Researcher: Which surface of the target does the antibody cover? The target is the GreA/GreB C-terminal domain-containing protein, a presumed transcription elongation factor from a candidate-phylum bacterium.
Target sequence: MNQKVQTKNNSNSTIKIGIPFTCKNSLGKNYTFTIVPEKDSDIYHNKISAYSALGKAILDKSIGEKTKVEAPGGKYEVKILKILNRYG
Starting antibody, VH then VL: VH: QVQLQQPGAELVRPGASVKLSCKASGYTLTEFYINWFKQRPDQGLEWIGRIYIGSGKTHYNQKFKDKAILTVDRSSSTAYMQLSSLTSEDSAVYYCTRPGIELGLFLVLAYWGQGTSVTVSS VL: DVVMTQTPLSLPVSLGDQASISCRSSQTLLDSNDNYDLHWYLQKPGQSPKLLIYKASNRFSGVPDRFSGSGSGTDFTLKISRVEAEDLGVYFCSQDLPNTVTFGGGTKLEIK

Predicted starting complex, target first:
């Protein structure tokens, strides 16, 4: 039995400012971030700016979506795996 | 493609100040930290501090808190480091760097300028 | 503060030899995403450092597959399976966990 915590996945839930989310890069590694306003950005504590290339690409996306991040140093793809507690 | 341009050399007198530049080309700096390092000949790299281009927020190594001031000019995509009260101990190559933008390269200092050689002599 | 200790300080080799460089940190380098925040650089004379390996074991773009990184916790190793002339220089390990960025003291890879 490969049981994850039995919470209802909100398929209409989208990534919003302040709500932690987990995404996967092309190497299969998982990362958890929170999108924040630019003034609160602190990548060293997993808070990414809403104006960053990653923040812009992921905002309002849903679980299971793949999106391209078009950043000045290159393009890469991420997949949204999880949108965490909305009451946090 | 991603380049951090630094002047090659600065010759300064003891007691003076110098302002070193680090200009990004081919992209917008507003999304990342620029980190600064000091390297004296045949020595390791000392972290001076970093500045977030988007807000100007800074973090300094305590050792350099009274020596270096980090600033940015967002309109020109240029980060600056001012070194004050220069002595012979400040003669070094100074590098600017930034992390990568790929998910696995966040906080990884993948892109380095070529360095500015600062010589403090009378 | 995290202290990064590299050994050896100097590593004389013949071309074609295998080389192994050690880096030890004073505390674990595991980050909040379960990656080891340990990176390896090569600095050739007159040049800036160039990234080789990031997050302990991932080769940066364009780095030959003769370079490999391994380790966990506080003990990390860079290996070069067959040293070539272009590999000579000073190797550094680094960490950049939240409060500071620290480099090891370096290992000079040089011809016997």
């Amino acid at each position: 039995m490969n049981q994850k915590v039995q919470t209802k996945n909100n398929s209409n839930s989208t990534i919003k400012i302040g709500i932690p989310f987990t995404c996967k890069n092309s190497l299969g590694k998982n990362y958890t971030f929170t999108i924040v306003p630019e003034k609160d950005s602190d990548i060293y504590h997993n808070k990414i700016s809403a104006y960053s290339a990653l923040g812009k690409a992921i905002l309002d996306k849903s679980i299971g979506e793949k999106t391209k991040v078009e950043a000045p140093g290159g393009k890469y793809e991420v997949k949204i795996l999880k949108i965490l507690n909305r009451y946090g | 493609q991603v380049q951090l341009q630094q002047p090659g050399a600065e010759l300064v007198r003891p007691g003076a100040s110098v302002k070193l530049s680090c200009k990004a080309s081919g992209y917008t700096l507003t999304e990342f930290y620029i980190n600064w390092f000091k390297q004296r000949p045949d020595q390791g790299l000392e972290w001076i501090g970093r500045i977030y281009i988007g807000s100007g927020k800074t973090h300094y190594n305590q050792k350099f808190k009274d020596k270096a001031i980090l600033t940015v000019d967002r309109s020109s995509s240029t980060a600056y480091m001012q070194l004050s009260s220069l002595t012979s101990e400040d003669s070094a190559v100074y590098y600017c760097t930034r992390p990568g933008i790929e998910l696995g390269l966040f906080l990884v200092l993948a892109y380095w300028g070529q360095g500015t050689s600062v010589t403090v002599s009378s | 503060d995290v202290v990064m200790t590299q050994t050896p300080l100097s590593l004389p080799v013949s071309l074609g030899d295998q080389a192994s460089i050690s880096c030890r940190s004073s505390q674990t380098l595991l980050d909040s995403n379960d990656n080891y925040d340990l990176h390896w650089y090569l600095q050739k004379p007159g040049q800036s450092p160039k990234l080789l390996i990031y997050k302990a074991s991932n080769r940066f773009s364009g780095v030959p597959d003769r370079f490999s990184g391994s380790g966990s916790g506080t003990d990390f190793t860079l290996k070069i399976s067959r040293v070539e002339a272009e590999d000579l220089g000073v190797y550094f390990c680094s960490q950049d966990l939240p409060n500071t960025v620290t480099f090891g003291g370096g290992t000079k890879l040089e011809i016997k």

Modeller: A mostly greasy, aromatic patch. Strands supply Tyr31, Phe33, Ile48 and Tyr76, and loops add Ile43, Tyr44, Pro72 and Gly73. Charge sits around it, with Lys29 and Lys39 positive, Glu38 and Asp42 negative. Antibody residues are numbered straight along each chain. Everything here, poses and rankings alike, is a structure prediction model's opinion of the interface, not a laboratory measurement. The model cannot place the starting design with confidence, so its contacts are unknown.

Researcher: Begin with the first heavy-chain loop, CDR-H1. What does the mutant VH Gly26Tyr/Tyr27Phe do?

Modeller: Computed binding is essentially unchanged, so the best design so far remains the starting one. Tyr26 lies against the target's Pro72 and Gly73, while Phe27 finds no lasting partner. The added aromatic surface apparently isn't enough to matter.

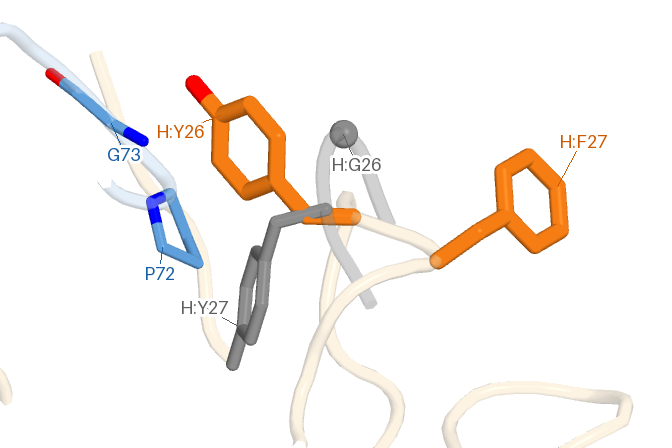
VH Gly26Tyr/Tyr27Phe near target Pro72 and Gly73, with old side chains gray, new ones orange and target residues blue. Only one of the repeated predictions is pictured each time, with dashes for its possible hydrogen bonds; only those that persist from model to model count as bonds in the text.

Researcher: Next, one change in each chain: VH Arg50His in CDR-H2 with VL Asn33Ser in CDR-L1?

Modeller: This mutant is inferior by the score and is dropped. Neither the old residues nor the new ones are placed reliably, so the contacts can't explain the drop, and the two changes can't be separated.

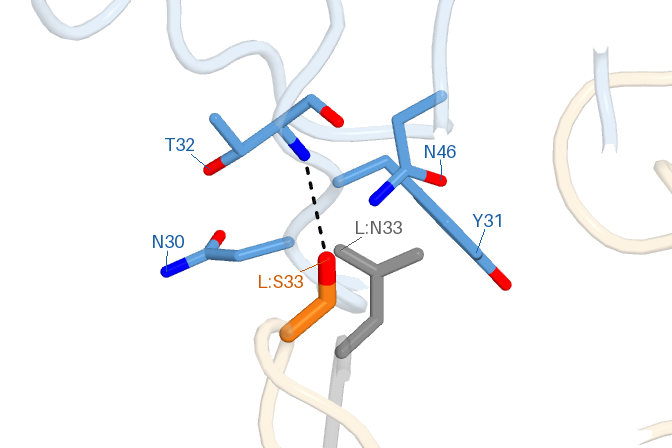
VL Asn33Ser, with target Asn30, Tyr31, Thr32 and Asn46.

Researcher: And VL Ser32Lys, one position earlier in CDR-L1?

Modeller: No real shift in computed binding, and the best design so far stands. A small polar side chain becomes a long, positive one, but the model settles on no dependable position for either.

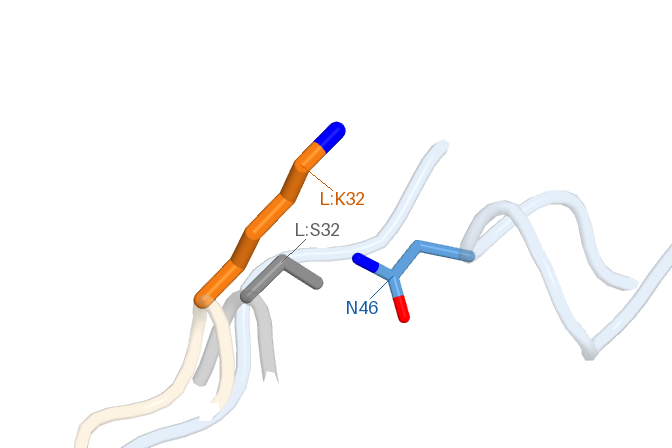
VL Ser32Lys, with target Asn46.

Researcher: What about VH Glu31Tyr/Ile101Met, which pairs CDR-H1 with CDR-H3?

Modeller: It scores level with the best design so far, which is kept. Here contacts do appear: Tyr31 of VH rests on the target's Glu38, Tyr51 and Ser52, and Met101 on Ala71 and Pro72. With no reliable starting pose to compare, we can't say what they replace.

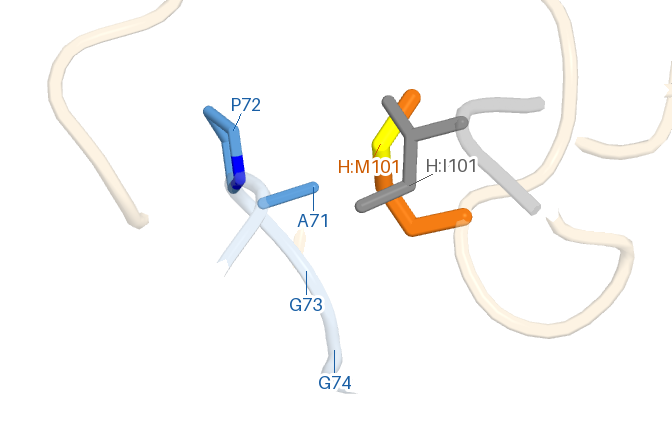
VH Ile101Met, with target Ala71, Pro72, Gly73 and Gly74.

Researcher: Back in CDR-H1, how does VH Tyr27Ile/Tyr33Arg fare?

Modeller: It is predicted to bind more weakly, so neither change is kept. Two aromatic rings are lost and a positive charge arrives. That may suit a greasy surface poorly, but no trustworthy pose confirms it or shows which change matters.

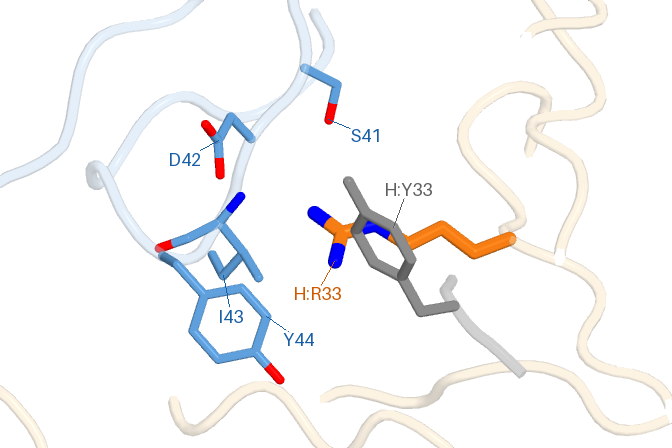
VH Tyr33Arg, with target Ser41, Asp42, Ile43 and Tyr44.

Researcher: Returning to VL position 33, what if the asparagine becomes histidine, Asn33His?

Modeller: The score is superior, and this mutant becomes the best design so far. Asn33 had no dependable placement; His33 rests on the target's Tyr31, Thr32 and Phe33, and hydrogen-bonds to the backbone of Thr32 and to Asn46. Histidine probably helps by being both aromatic and polar.

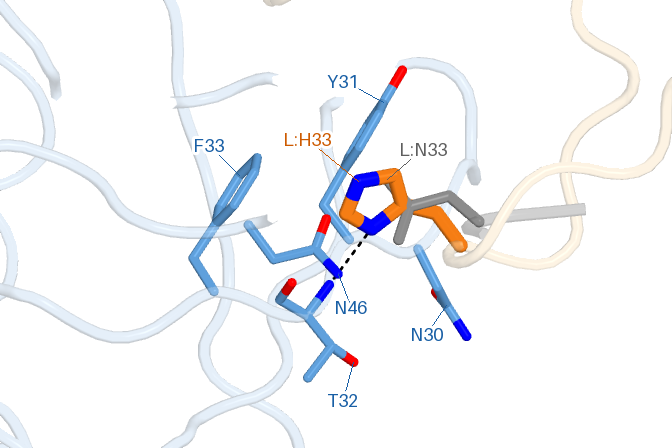
VL Asn33His, with target Asn30, Tyr31, Thr32, Phe33 and Asn46.

Researcher: Building on that, VH Leu103Phe in CDR-H3 together with VL His33Asp?

Modeller: Computed binding goes down sharply, and His33 and Leu103 both stay. The reliable pose disappears, and with it all the His33 contacts. Leu103 had only grazed Tyr76. Losing the histidine's ring is a plausible cause, but Leu103Phe changed too, so the blame is shared.

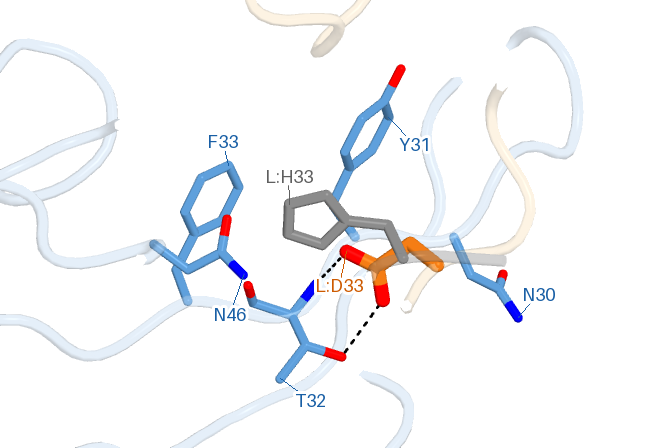
VL His33Asp, with target Asn30, Tyr31, Thr32, Phe33 and Asn46.

Researcher: Two light-chain changes now, VL Ser32Arg in CDR-L1 and Pro98Asp in CDR-L3?

Modeller: Together they are inferior by the score, and the best design so far is retained. Ser32 had hydrogen-bonded to the target's Asn46 and Pro98 had rested on His45; neither replacement is placed with confidence. Bulk and charge may disturb this edge, though the pair can't be split.

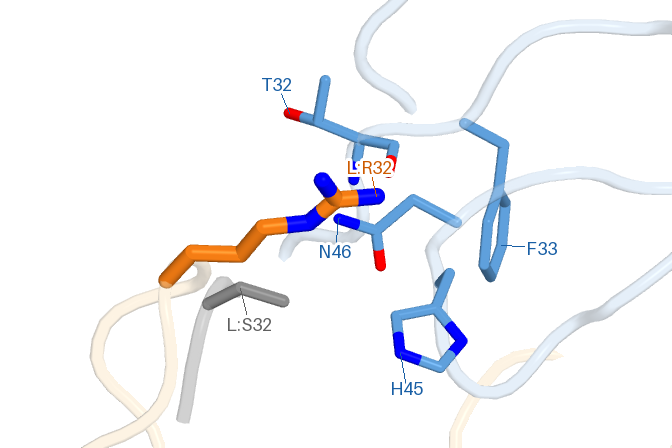
VL Ser32Arg, laid onto the earlier design's pose, with target Thr32, Phe33, His45 and Asn46.

Researcher: Does an aromatic suit the end of CDR-L1, as in VL Asn35Phe?

Modeller: The model predicts weaker binding, so Asn35 stays. It only brushed Lys29, Asn30 and Tyr31, yet replacing it costs the confident pose. Phenylalanine is larger and nonpolar, so it may not fit there.

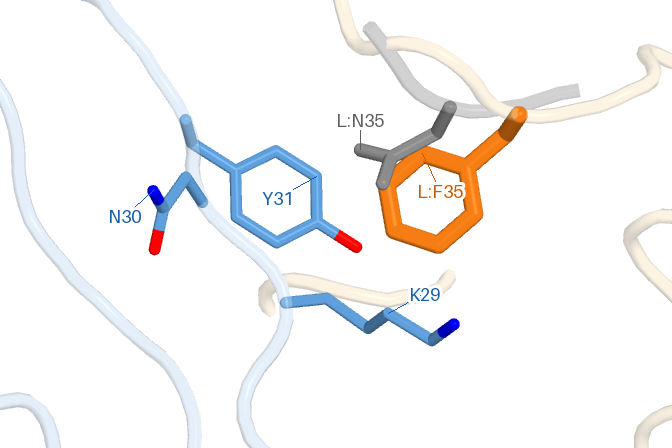
VL Asn35Phe, with target Lys29, Asn30 and Tyr31.

Researcher: Then VH Tyr27Asn with VL Ser32Ile?

Modeller: Down again in computed binding, and neither change is carried forward. Asn27 loses the hold Tyr27 had on Pro72 and Gly73, perhaps for want of a ring. Ile32 touches Asn46 but gives up serine's hydrogen bond to it. Elsewhere, VH Tyr33 drops its hydrogen bonds to the backbone of Asp42 and Ile43, while VH Leu103 gains contact with Asn25 and Tyr31.

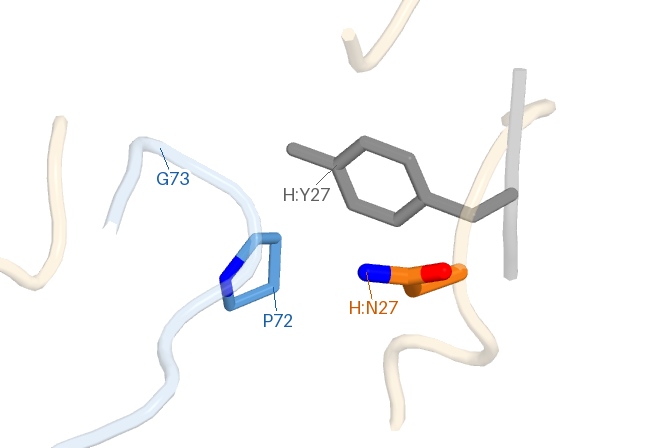
VH Tyr27Asn, with target Pro72 and Gly73.

Researcher: A subtler one in CDR-H3: VH Leu107Ile?

Modeller: Much weaker predicted binding, so the leucine stays. Leu107 rests on the target's Ile43 and Tyr44; with isoleucine the confident pose is gone. The two are equally greasy and equal in size, so the different branching is the likely culprit.

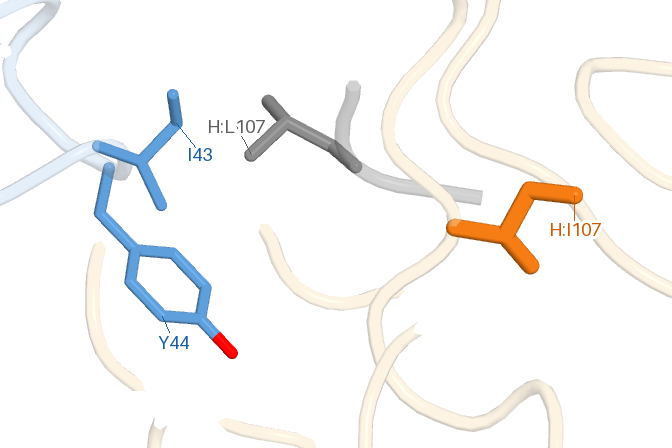
VH Leu107Ile, with target Ile43 and Tyr44.

Researcher: And VH Leu103Pro, also in CDR-H3?

Modeller: By a wide margin, it is predicted to bind more tightly, and it becomes the best design so far. Leu103 only grazed Tyr76, whereas Pro103 sits against Tyr31, Phe33 and Tyr76. Nearby, VH Glu102 gains a hydrogen bond to Asn25. VH Tyr33 loses its contacts with Asp42, so the gain isn't free. Proline's rigidity may help hold the loop in place.

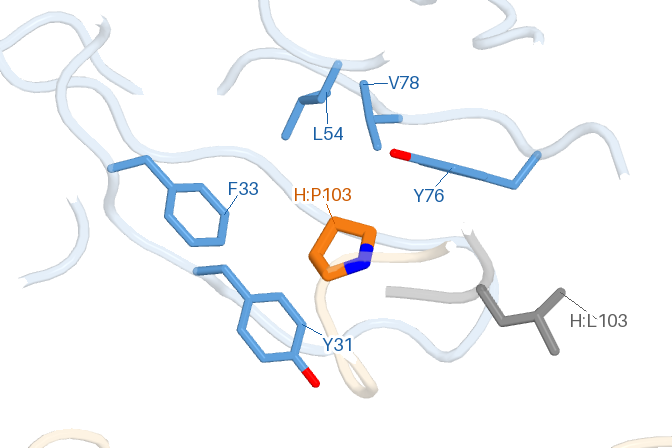
VH Leu103Pro, with the old binder laid onto the new pose, and target Tyr31, Phe33, Leu54, Tyr76 and Val78.

Researcher: With proline in place, what does a single added hydroxyl do in VH Phe106Tyr?

Modeller: It is inferior by the score, and Phe106 is kept. The tyrosine still rests on Phe33, Ile43 and Leu54 and even gains a hydrogen bond to Tyr76. One guess is that a polar hydroxyl costs more in this greasy pocket than the bond repays.

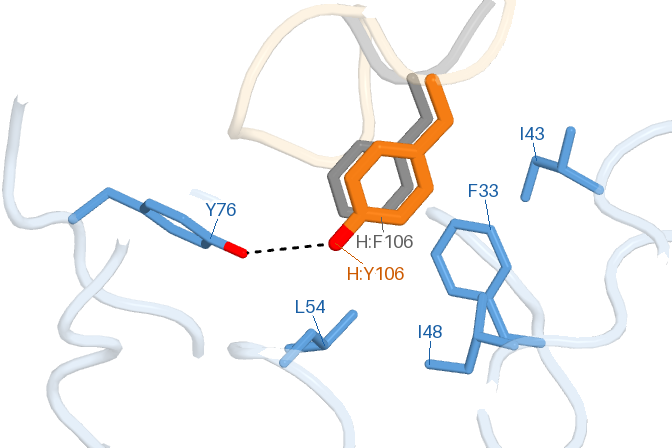
VH Phe106Tyr, with target Phe33, Ile43, Ile48, Leu54 and Tyr76.

Researcher: Two more in the same loop, VH Ile101Ala/Gly104Glu?

Modeller: Computed binding goes up, and both changes are carried forward. Ala101 gives up isoleucine's packing on Ala71 and Gly74 and its backbone hydrogen bond to Tyr76. Gly104 had only skimmed Asn25 and Tyr31; Glu104 forms a salt bridge with Lys29 and lies against Tyr31. Opposite charges make that the likelier source of the gain, but the changes weren't tested apart.

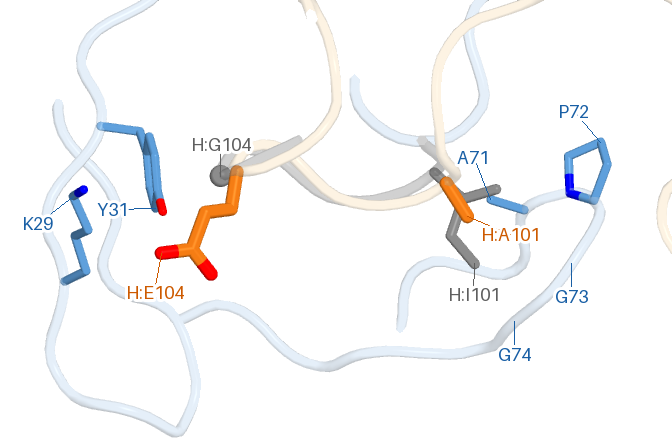
VH Ile101Ala/Gly104Glu, with target Lys29, Tyr31, Ala71, Pro72, Gly73 and Gly74.

Researcher: In CDR-L3, does VL Asp96Asn alter anything?

Modeller: Hardly: the score is about level, and Asp96 stays. Either residue hydrogen-bonds to the target's Tyr44, so the negative charge seems unnecessary there.

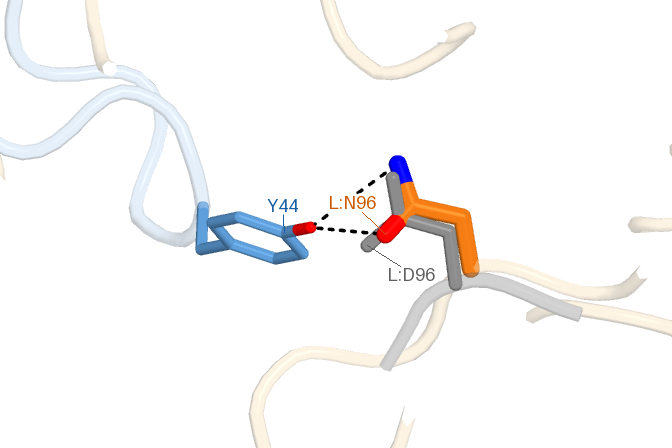
VL Asp96Asn, with target Tyr44.

Researcher: Which design ends up on top?

Modeller: The one carrying VL Asn33His and VH Leu103Pro, Ile101Ala and Gly104Glu. It scores far above the start, and its predicted pose is confident.
Final design, VH then VL: VH: QVQLQQPGAELVRPGASVKLSCKASGYTLTEFYINWFKQRPDQGLEWIGRIYIGSGKTHYNQKFKDKAILTVDRSSSTAYMQLSSLTSEDSAVYYCTRPGAEPELFLVLAYWGQGTSVTVSS VL: DVVMTQTPLSLPVSLGDQASISCRSSQTLLDSHDNYDLHWYLQKPGQSPKLLIYKASNRFSGVPDRFSGSGSGTDFTLKISRVEAEDLGVYFCSQDLPNTVTFGGGTKLEIK

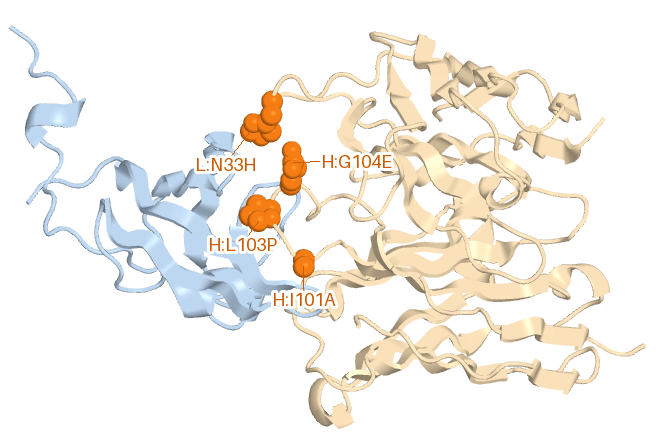
The whole final complex, with the target pale blue, the binder pale orange and the side chains that differ from the start as orange spheres.

Researcher: So what does this target want from a binder?

Modeller: The predictions favor a heavy chain that does most of the work, with CDR-H3 at the center. Position 103 wants proline against Tyr31, Phe33 and Tyr76. Position 106 wants phenylalanine rather than tyrosine, and 107 leucine rather than isoleucine. At 104, a negative side chain can reach Lys29, though its benefit was seen only alongside Ala101.

Around that core, VH Tyr33 and Tyr52 pack on Tyr44, and Arg50 hydrogen-bonds to it. VH Phe32 fills in against Ile43 and Ile48, and Arg74 pairs with Glu38. Tyr27 touches Pro72; isoleucine or asparagine there came with weaker scores, but always beside a second change.

In VL, histidine at 33 helped when introduced, yet it isn't among the main contacts of the final pose, so its role there is unclear. Position 96 needs a hydrogen-bonding side chain, charged or not. The predictions advise against phenylalanine at VL 35 and, less certainly, against arginine or isoleucine at VL 32, since those were tried only in pairs.